# Side-chain substitutions in a minibinder against Sec3

The target is an exocyst complex component Sec3 C-terminal domain-containing protein from Pentapetalae, possibly one domain of it: MQQFERLFQFARRIEDLMFTITPEEIPFQIGLSKVDLRKVIKSSLSGVDKSITAMYKKIQKNLTSEELLPSLWDKCKTEFLDKYDSFAQLVAKVYPSETIPAVSEMRDLLASM

The starting design is a 71-residue minibinder: MSKAMRKWDELFDLFQARLYALLIRRLKKSKSEEEKEDAYFWYRAILFLFAEIWDKYWSEAIEETKEMENS

The site is largely helical, with a hydrophobic surface that includes target Ile59, Trp73 and Phe80. Target loops around Thr64 and Pro101 flank it, and the binder lays two helices across it. All structures and outcomes here come from computer prediction; none is measured in an experiment.

## 1. F48I

F48I leaves predicted binding unchanged. On the binder's second helix, isoleucine keeps target Phe4, Leu45 and Val48, gives up Gln3 and Ser44, and reaches Ile52. An aromatic ring seems unnecessary here.

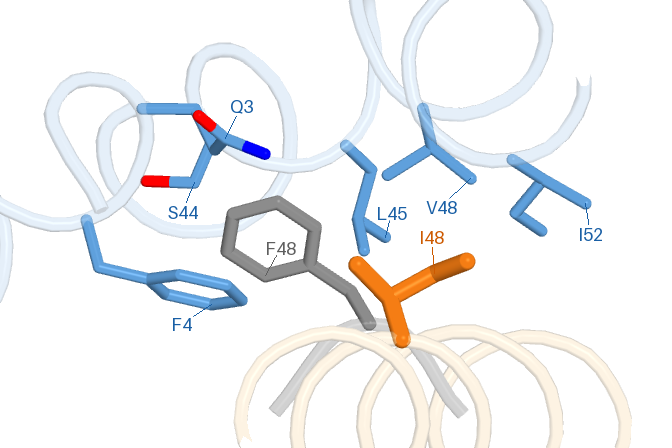
Binder substitution F48I, with the old side chain gray, the new one orange, and target residues including Phe4, Leu45 and Val48 blue. Dashes in these pictures mark polar contacts in a single prediction; a bond that most other predictions lack is treated as absent in the text.

## 2. D13N+L22W

With D13N+L22W, both in the first helix, predicted binding stays about the same. Binder Asn13 loses the hydrogen bond to target Tyr56, while binder Trp22 stays against target Pro101 and adds a hydrogen bond to Glu105. The effects may be small or may cancel.

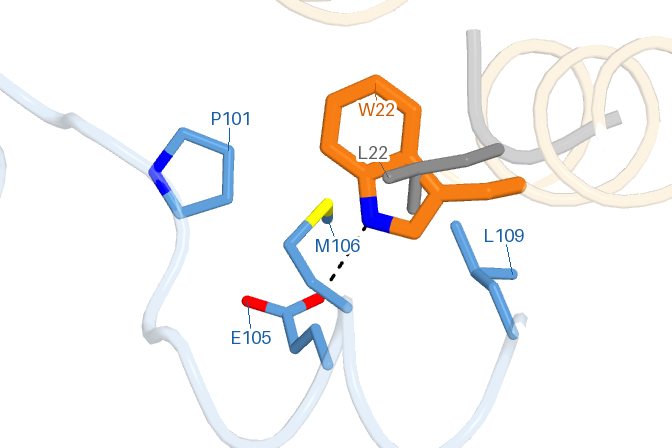
L22W beside target Pro101 and Glu105.

## 3. R18K+L22G

R18K+L22G is predicted to make little difference. Binder Arg18 hydrogen-bonds to the target backbone at Leu109 and Ala111; lysine bonds to Ser112 instead and still lies against Leu109 and Met113. Binder Gly22 gives up target Pro101, suggesting that this contact is dispensable.

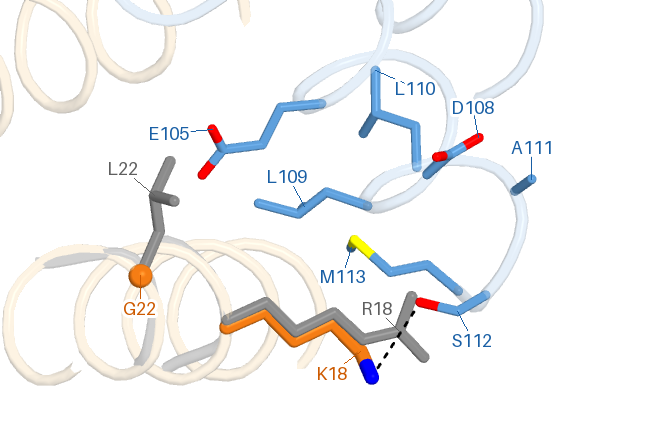
R18K+L22G with target Glu105, Leu109, Ser112 and Met113.

## 4. F15V

Predicted binding is unchanged by F15V. Binder Phe15 sits against target Phe80, Leu109 and Leu110, whereas valine reaches only Met113. The contacts do not explain why losing so much hydrophobic packing is tolerated.

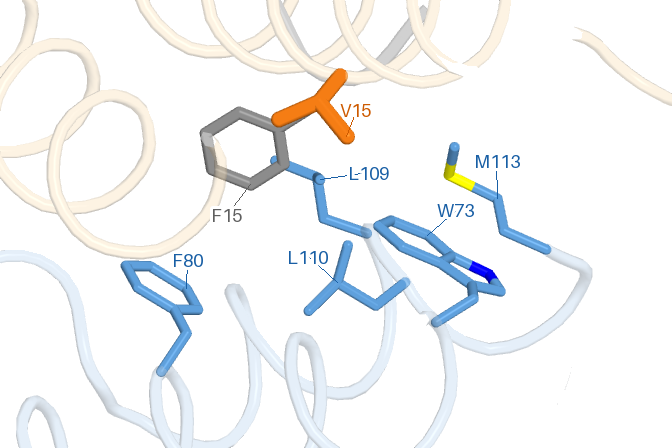
F15V among target Phe80, Leu109, Leu110 and Met113.

## 5. F41I+D55L

F41I+D55L has no clear effect on predicted binding. Binder Ile41 retains target Ile41 and Lys42 but loses Arg38. Binder Leu55 trades a salt bridge with target Lys58 for hydrophobic contact with Ile59, perhaps an even exchange.

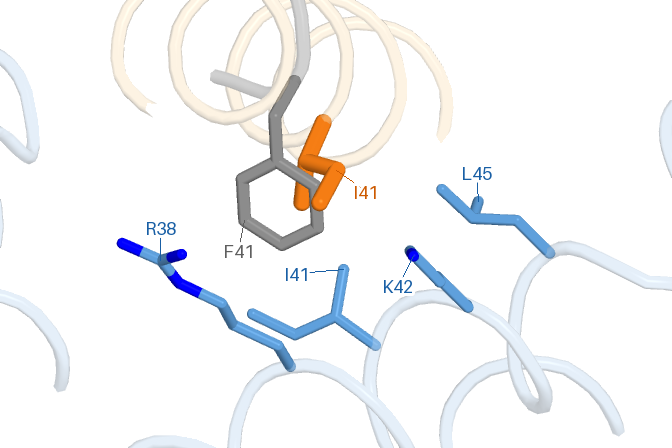
F41I near target Arg38, Ile41 and Lys42.

## 6. L19M+D38Y

L19M+D38Y is predicted to impair binding. Binder Met19 keeps target Leu109 and adds Met106. Binder Tyr38 rests against target Arg38 but cannot replace the aspartate's salt bridge. The lost charge pair is a plausible cause, though neither substitution is tested alone.

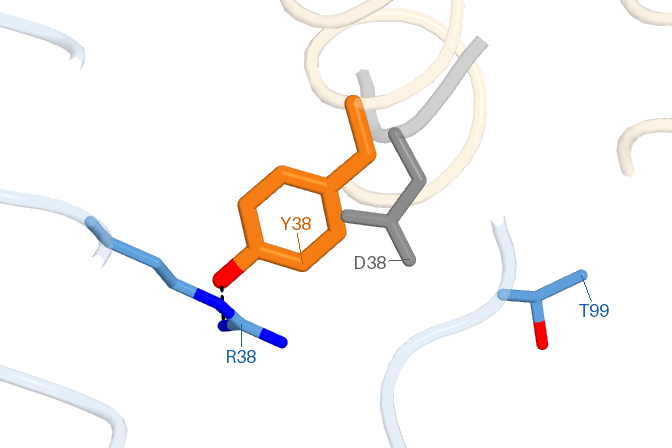
D38Y with target Arg38 and Thr99.

## 7. D13W

D13W leaves predicted binding where it was. The hydrogen bond to target Tyr56 disappears, and the tryptophan finds no lasting partner. Together with candidate 2, this suggests that the bond contributes little.

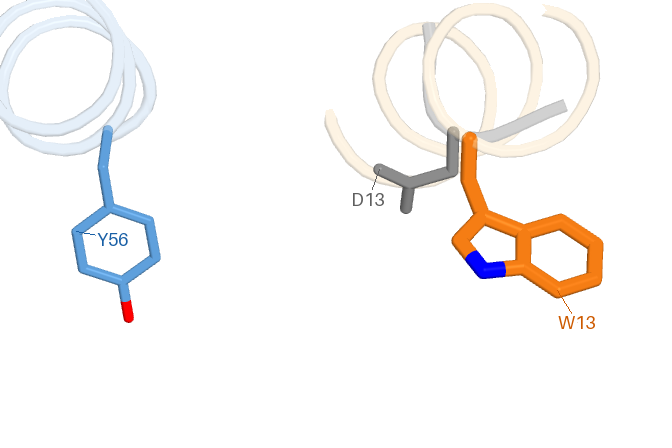
D13W and target Tyr56.

## 8. L22K

For L22K, predicted binding is unchanged. The side chain's contact shifts from target Pro101 to Leu109. Binder position 22 has now accepted tryptophan, glycine and lysine, so it appears permissive.

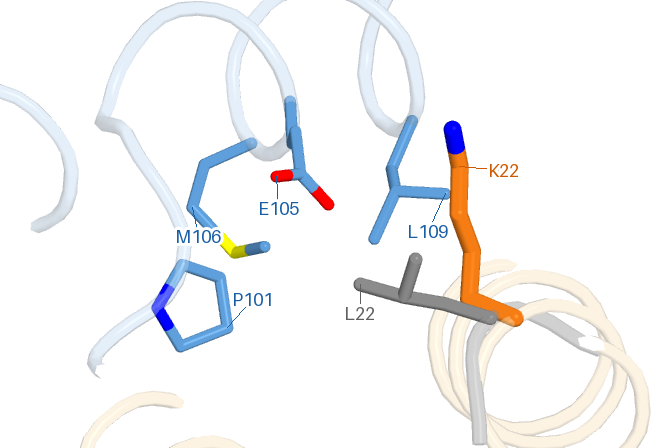
L22K near target Pro101 and Leu109.

## 9. S2G+I53V

S2G+I53V is predicted to be neutral. Neither serine nor glycine at binder position 2, in the N-terminal loop, engages the target consistently. Binder Val53 preserves the packing against target Cys76, Glu79 and Phe80, so a shorter branched side chain apparently suffices.

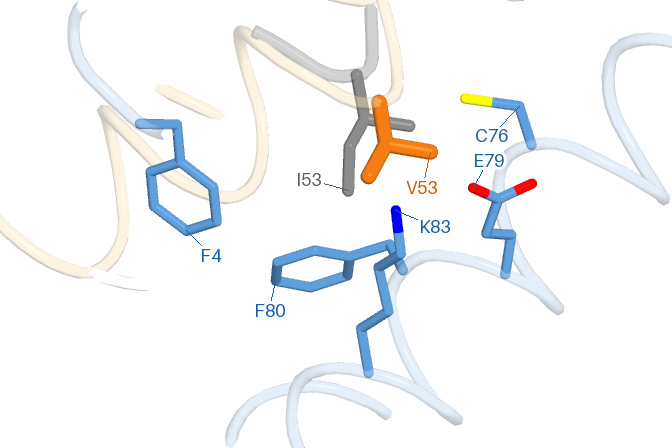
I53V against target Cys76, Glu79 and Phe80.

## 10. D9I+T65Q

D9I+T65Q is predicted to improve binding, and this candidate replaces the start as the best design so far. Binder Ile9 keeps target Ile59 and adds Tyr56, putting a nonpolar group where a carboxylate faced hydrophobic surface.

Near the end of the second helix, binder Thr65 simply rests on target Thr64. The longer glutamine hydrogen-bonds to that residue and to the target backbone at Asn62, Thr64 and Ser65, and lies against Leu63. An amide, both donor and acceptor, should suit an exposed loop, but either substitution could supply the gain.

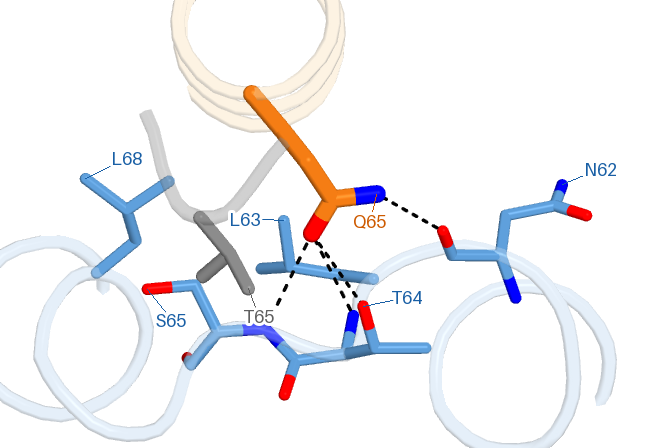
T65Q beside target Asn62, Leu63, Thr64 and Ser65.

## 11. W42F+W54L

With W42F+W54L, predicted binding is sharply reduced relative to candidate 10. Binder Phe42 keeps target Ile41, Phe87 and Ile100 but loses Pro101 and the hydrogen bond to Glu98. Binder Leu54 contacts only target Trp73, where tryptophan spanned Met55, Lys58, Ile59 and Cys76.

Shrinking both side chains probably leaves the interface underfilled. The hydrogen bond is a less likely explanation, since several neutral candidates also lose it.

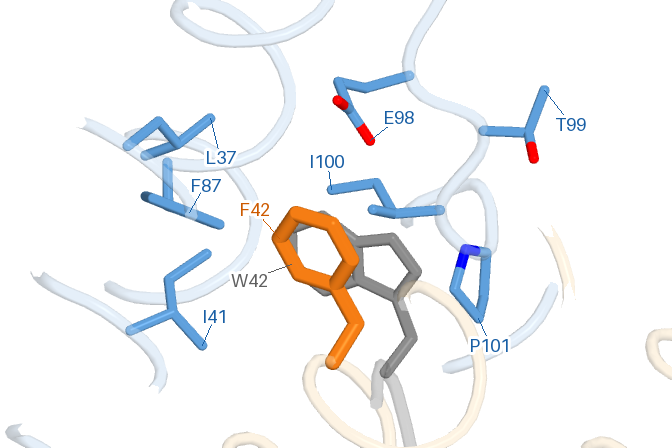
W42F among target Ile41, Phe87, Glu98, Ile100 and Pro101.

## 12. K56I+I62Y

K56I+I62Y matches the best design so far in predicted binding. Binder position 56 exchanges a glancing contact with target Glu79 for packing against target Met1. Binder Tyr62 keeps target Asn62 and swaps Leu63 for Lys61, with no evident net benefit.

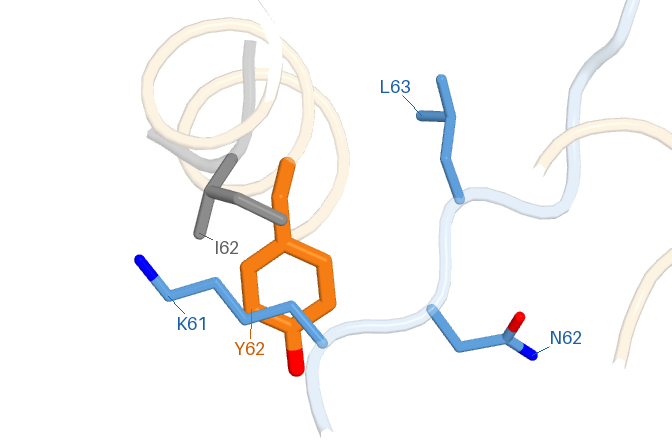
I62Y with target Lys61, Asn62 and Leu63.

## 13. E64F

Predicted binding holds steady with E64F. Glutamate and phenylalanine both lie against target Leu68, so extra hydrophobicity seems to buy little at this end of the second helix.

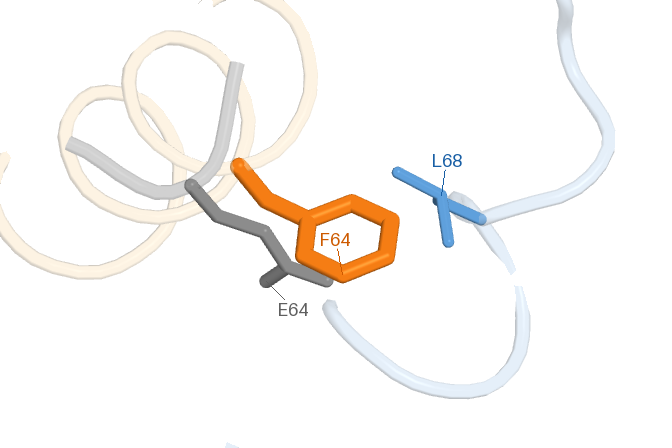
E64F next to target Leu68.

## 14. W54H+I62A

W54H+I62A leaves predicted binding essentially unchanged. Binder His54 only grazes target Met55, Ile59 and Cys76, and binder Ala62 largely withdraws from target Asn62 and Leu63. This tolerance points toward W42F as the problem in candidate 11, although leucine at position 54, or the combination, could also be responsible.

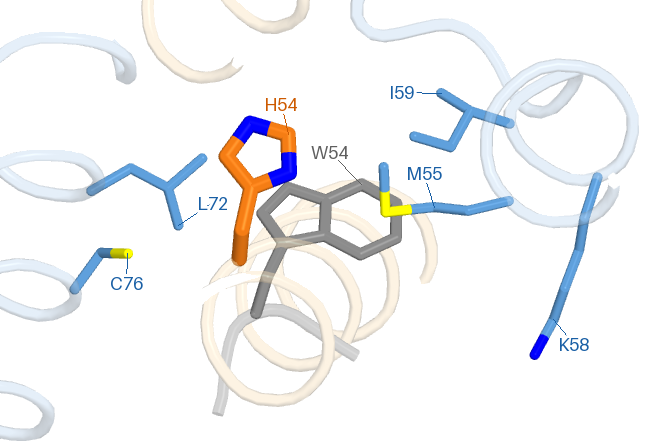
W54H near target Met55, Lys58, Ile59 and Cys76.

## 15. M5A+W8I

M5A+W8I is predicted to bind about as well as the best design so far. Early in the first helix, binder Ala5 only brushes target Ile59 and Leu69, where methionine packed. Binder Ile8 retains target Ile59 and Trp73 and adds Leu69, but loses Met55 and Leu72.

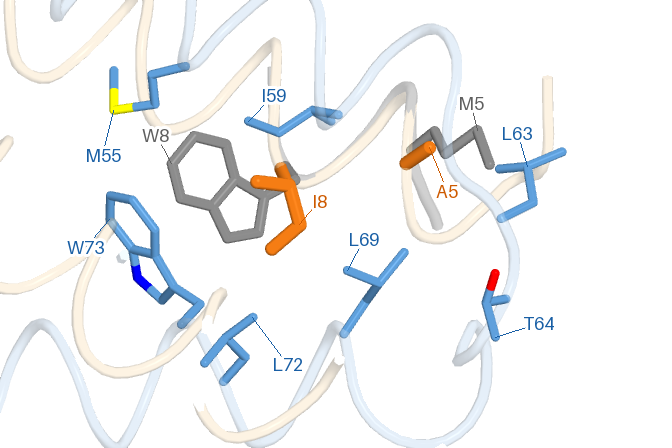
M5A+W8I with target Met55, Ile59, Leu69, Leu72 and Trp73.

## 16. M5A

With M5A alone, predicted binding is improved over candidate 10, and the substitution is carried forward. Alanine keeps target Ile59 and releases Leu69. Nearby, binder Lys3 gains a salt bridge to target Glu66, and binder Ala4 meets target Leu63. The smaller residue may let the helix settle better against this loop. Comparison with candidate 15 suggests that W8I cancels the benefit.

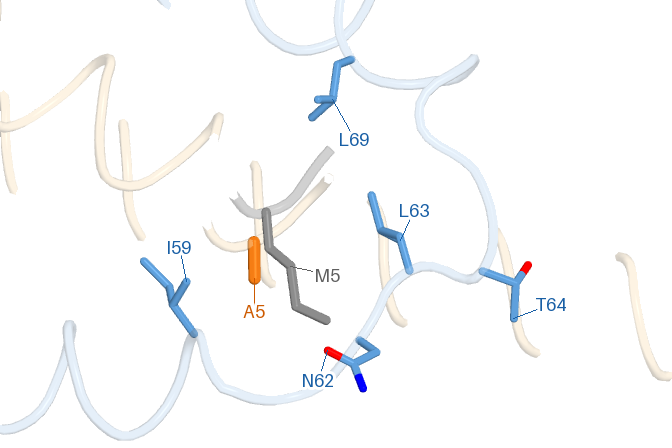
M5A near target Ile59, Leu63 and Leu69.

## 17. F48G+W58V

F48G+W58V is predicted to improve binding over candidate 16, and both substitutions are kept. Binder Gly48 retains only faint contact with target Phe4, Leu45 and Val48. Binder Val58 keeps target Ile59 and trades Leu63 for Lys58, while binder Trp8 picks up target Leu63 and leaves Trp73.

Removing bulk may allow the helices to reseat, but the contacts do not establish this or show which substitution matters.

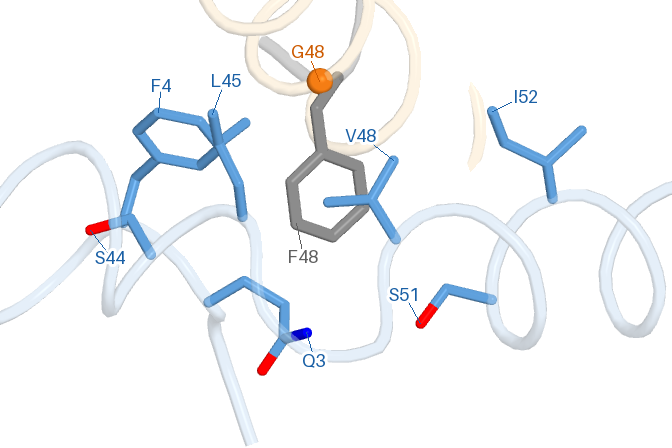
F48G with target Phe4, Leu45 and Val48.

## The final design

The best design overall is candidate 17, which carries M5A+D9I+F48G+W58V+T65Q. Its predicted binding is far better than the start's, and its interface is modelled with confidence.

Its sequence is: MSKAARKWIELFDLFQARLYALLIRRLKKSKSEEEKEDAYFWYRAILGLFAEIWDKYVSEAIEEQKEMENS

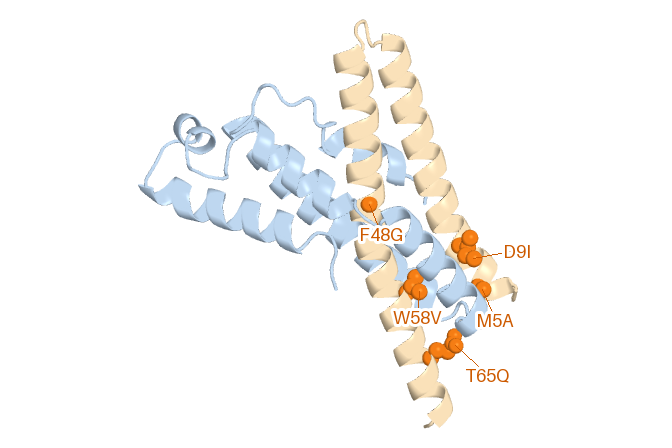
The final complex, with the target pale blue, the binder pale orange, and side chains that differ from the start as orange spheres.

## What this target wants from a binder

Around target Ile59 and the following loop, the predictions favor a small alanine at binder position 5, with tryptophan retained at 8. They also favor two pairs whose members are not tested separately: hydrophobic Ile9 with hydrogen-bonding Gln65, and compact Gly48 with Val58.

Toward the other end of the site, they favor keeping binder Trp42 against target Ile41, Phe87 and Pro101, and an acidic residue at binder position 38 opposite target Arg38. Both preferences are inferred from double substitutions. In between, binder Ile46, Leu49 and Phe50 cover target Phe80 in the model, though none is varied.

The combinations to avoid are W42F+W54L above all, then L19M+D38Y. Binder positions 13, 22 and 64 appear tolerant, and candidates with large aromatic residues there bring no predicted gain. Overall, the predictions favor side chains matched to the local space and polarity over added bulk.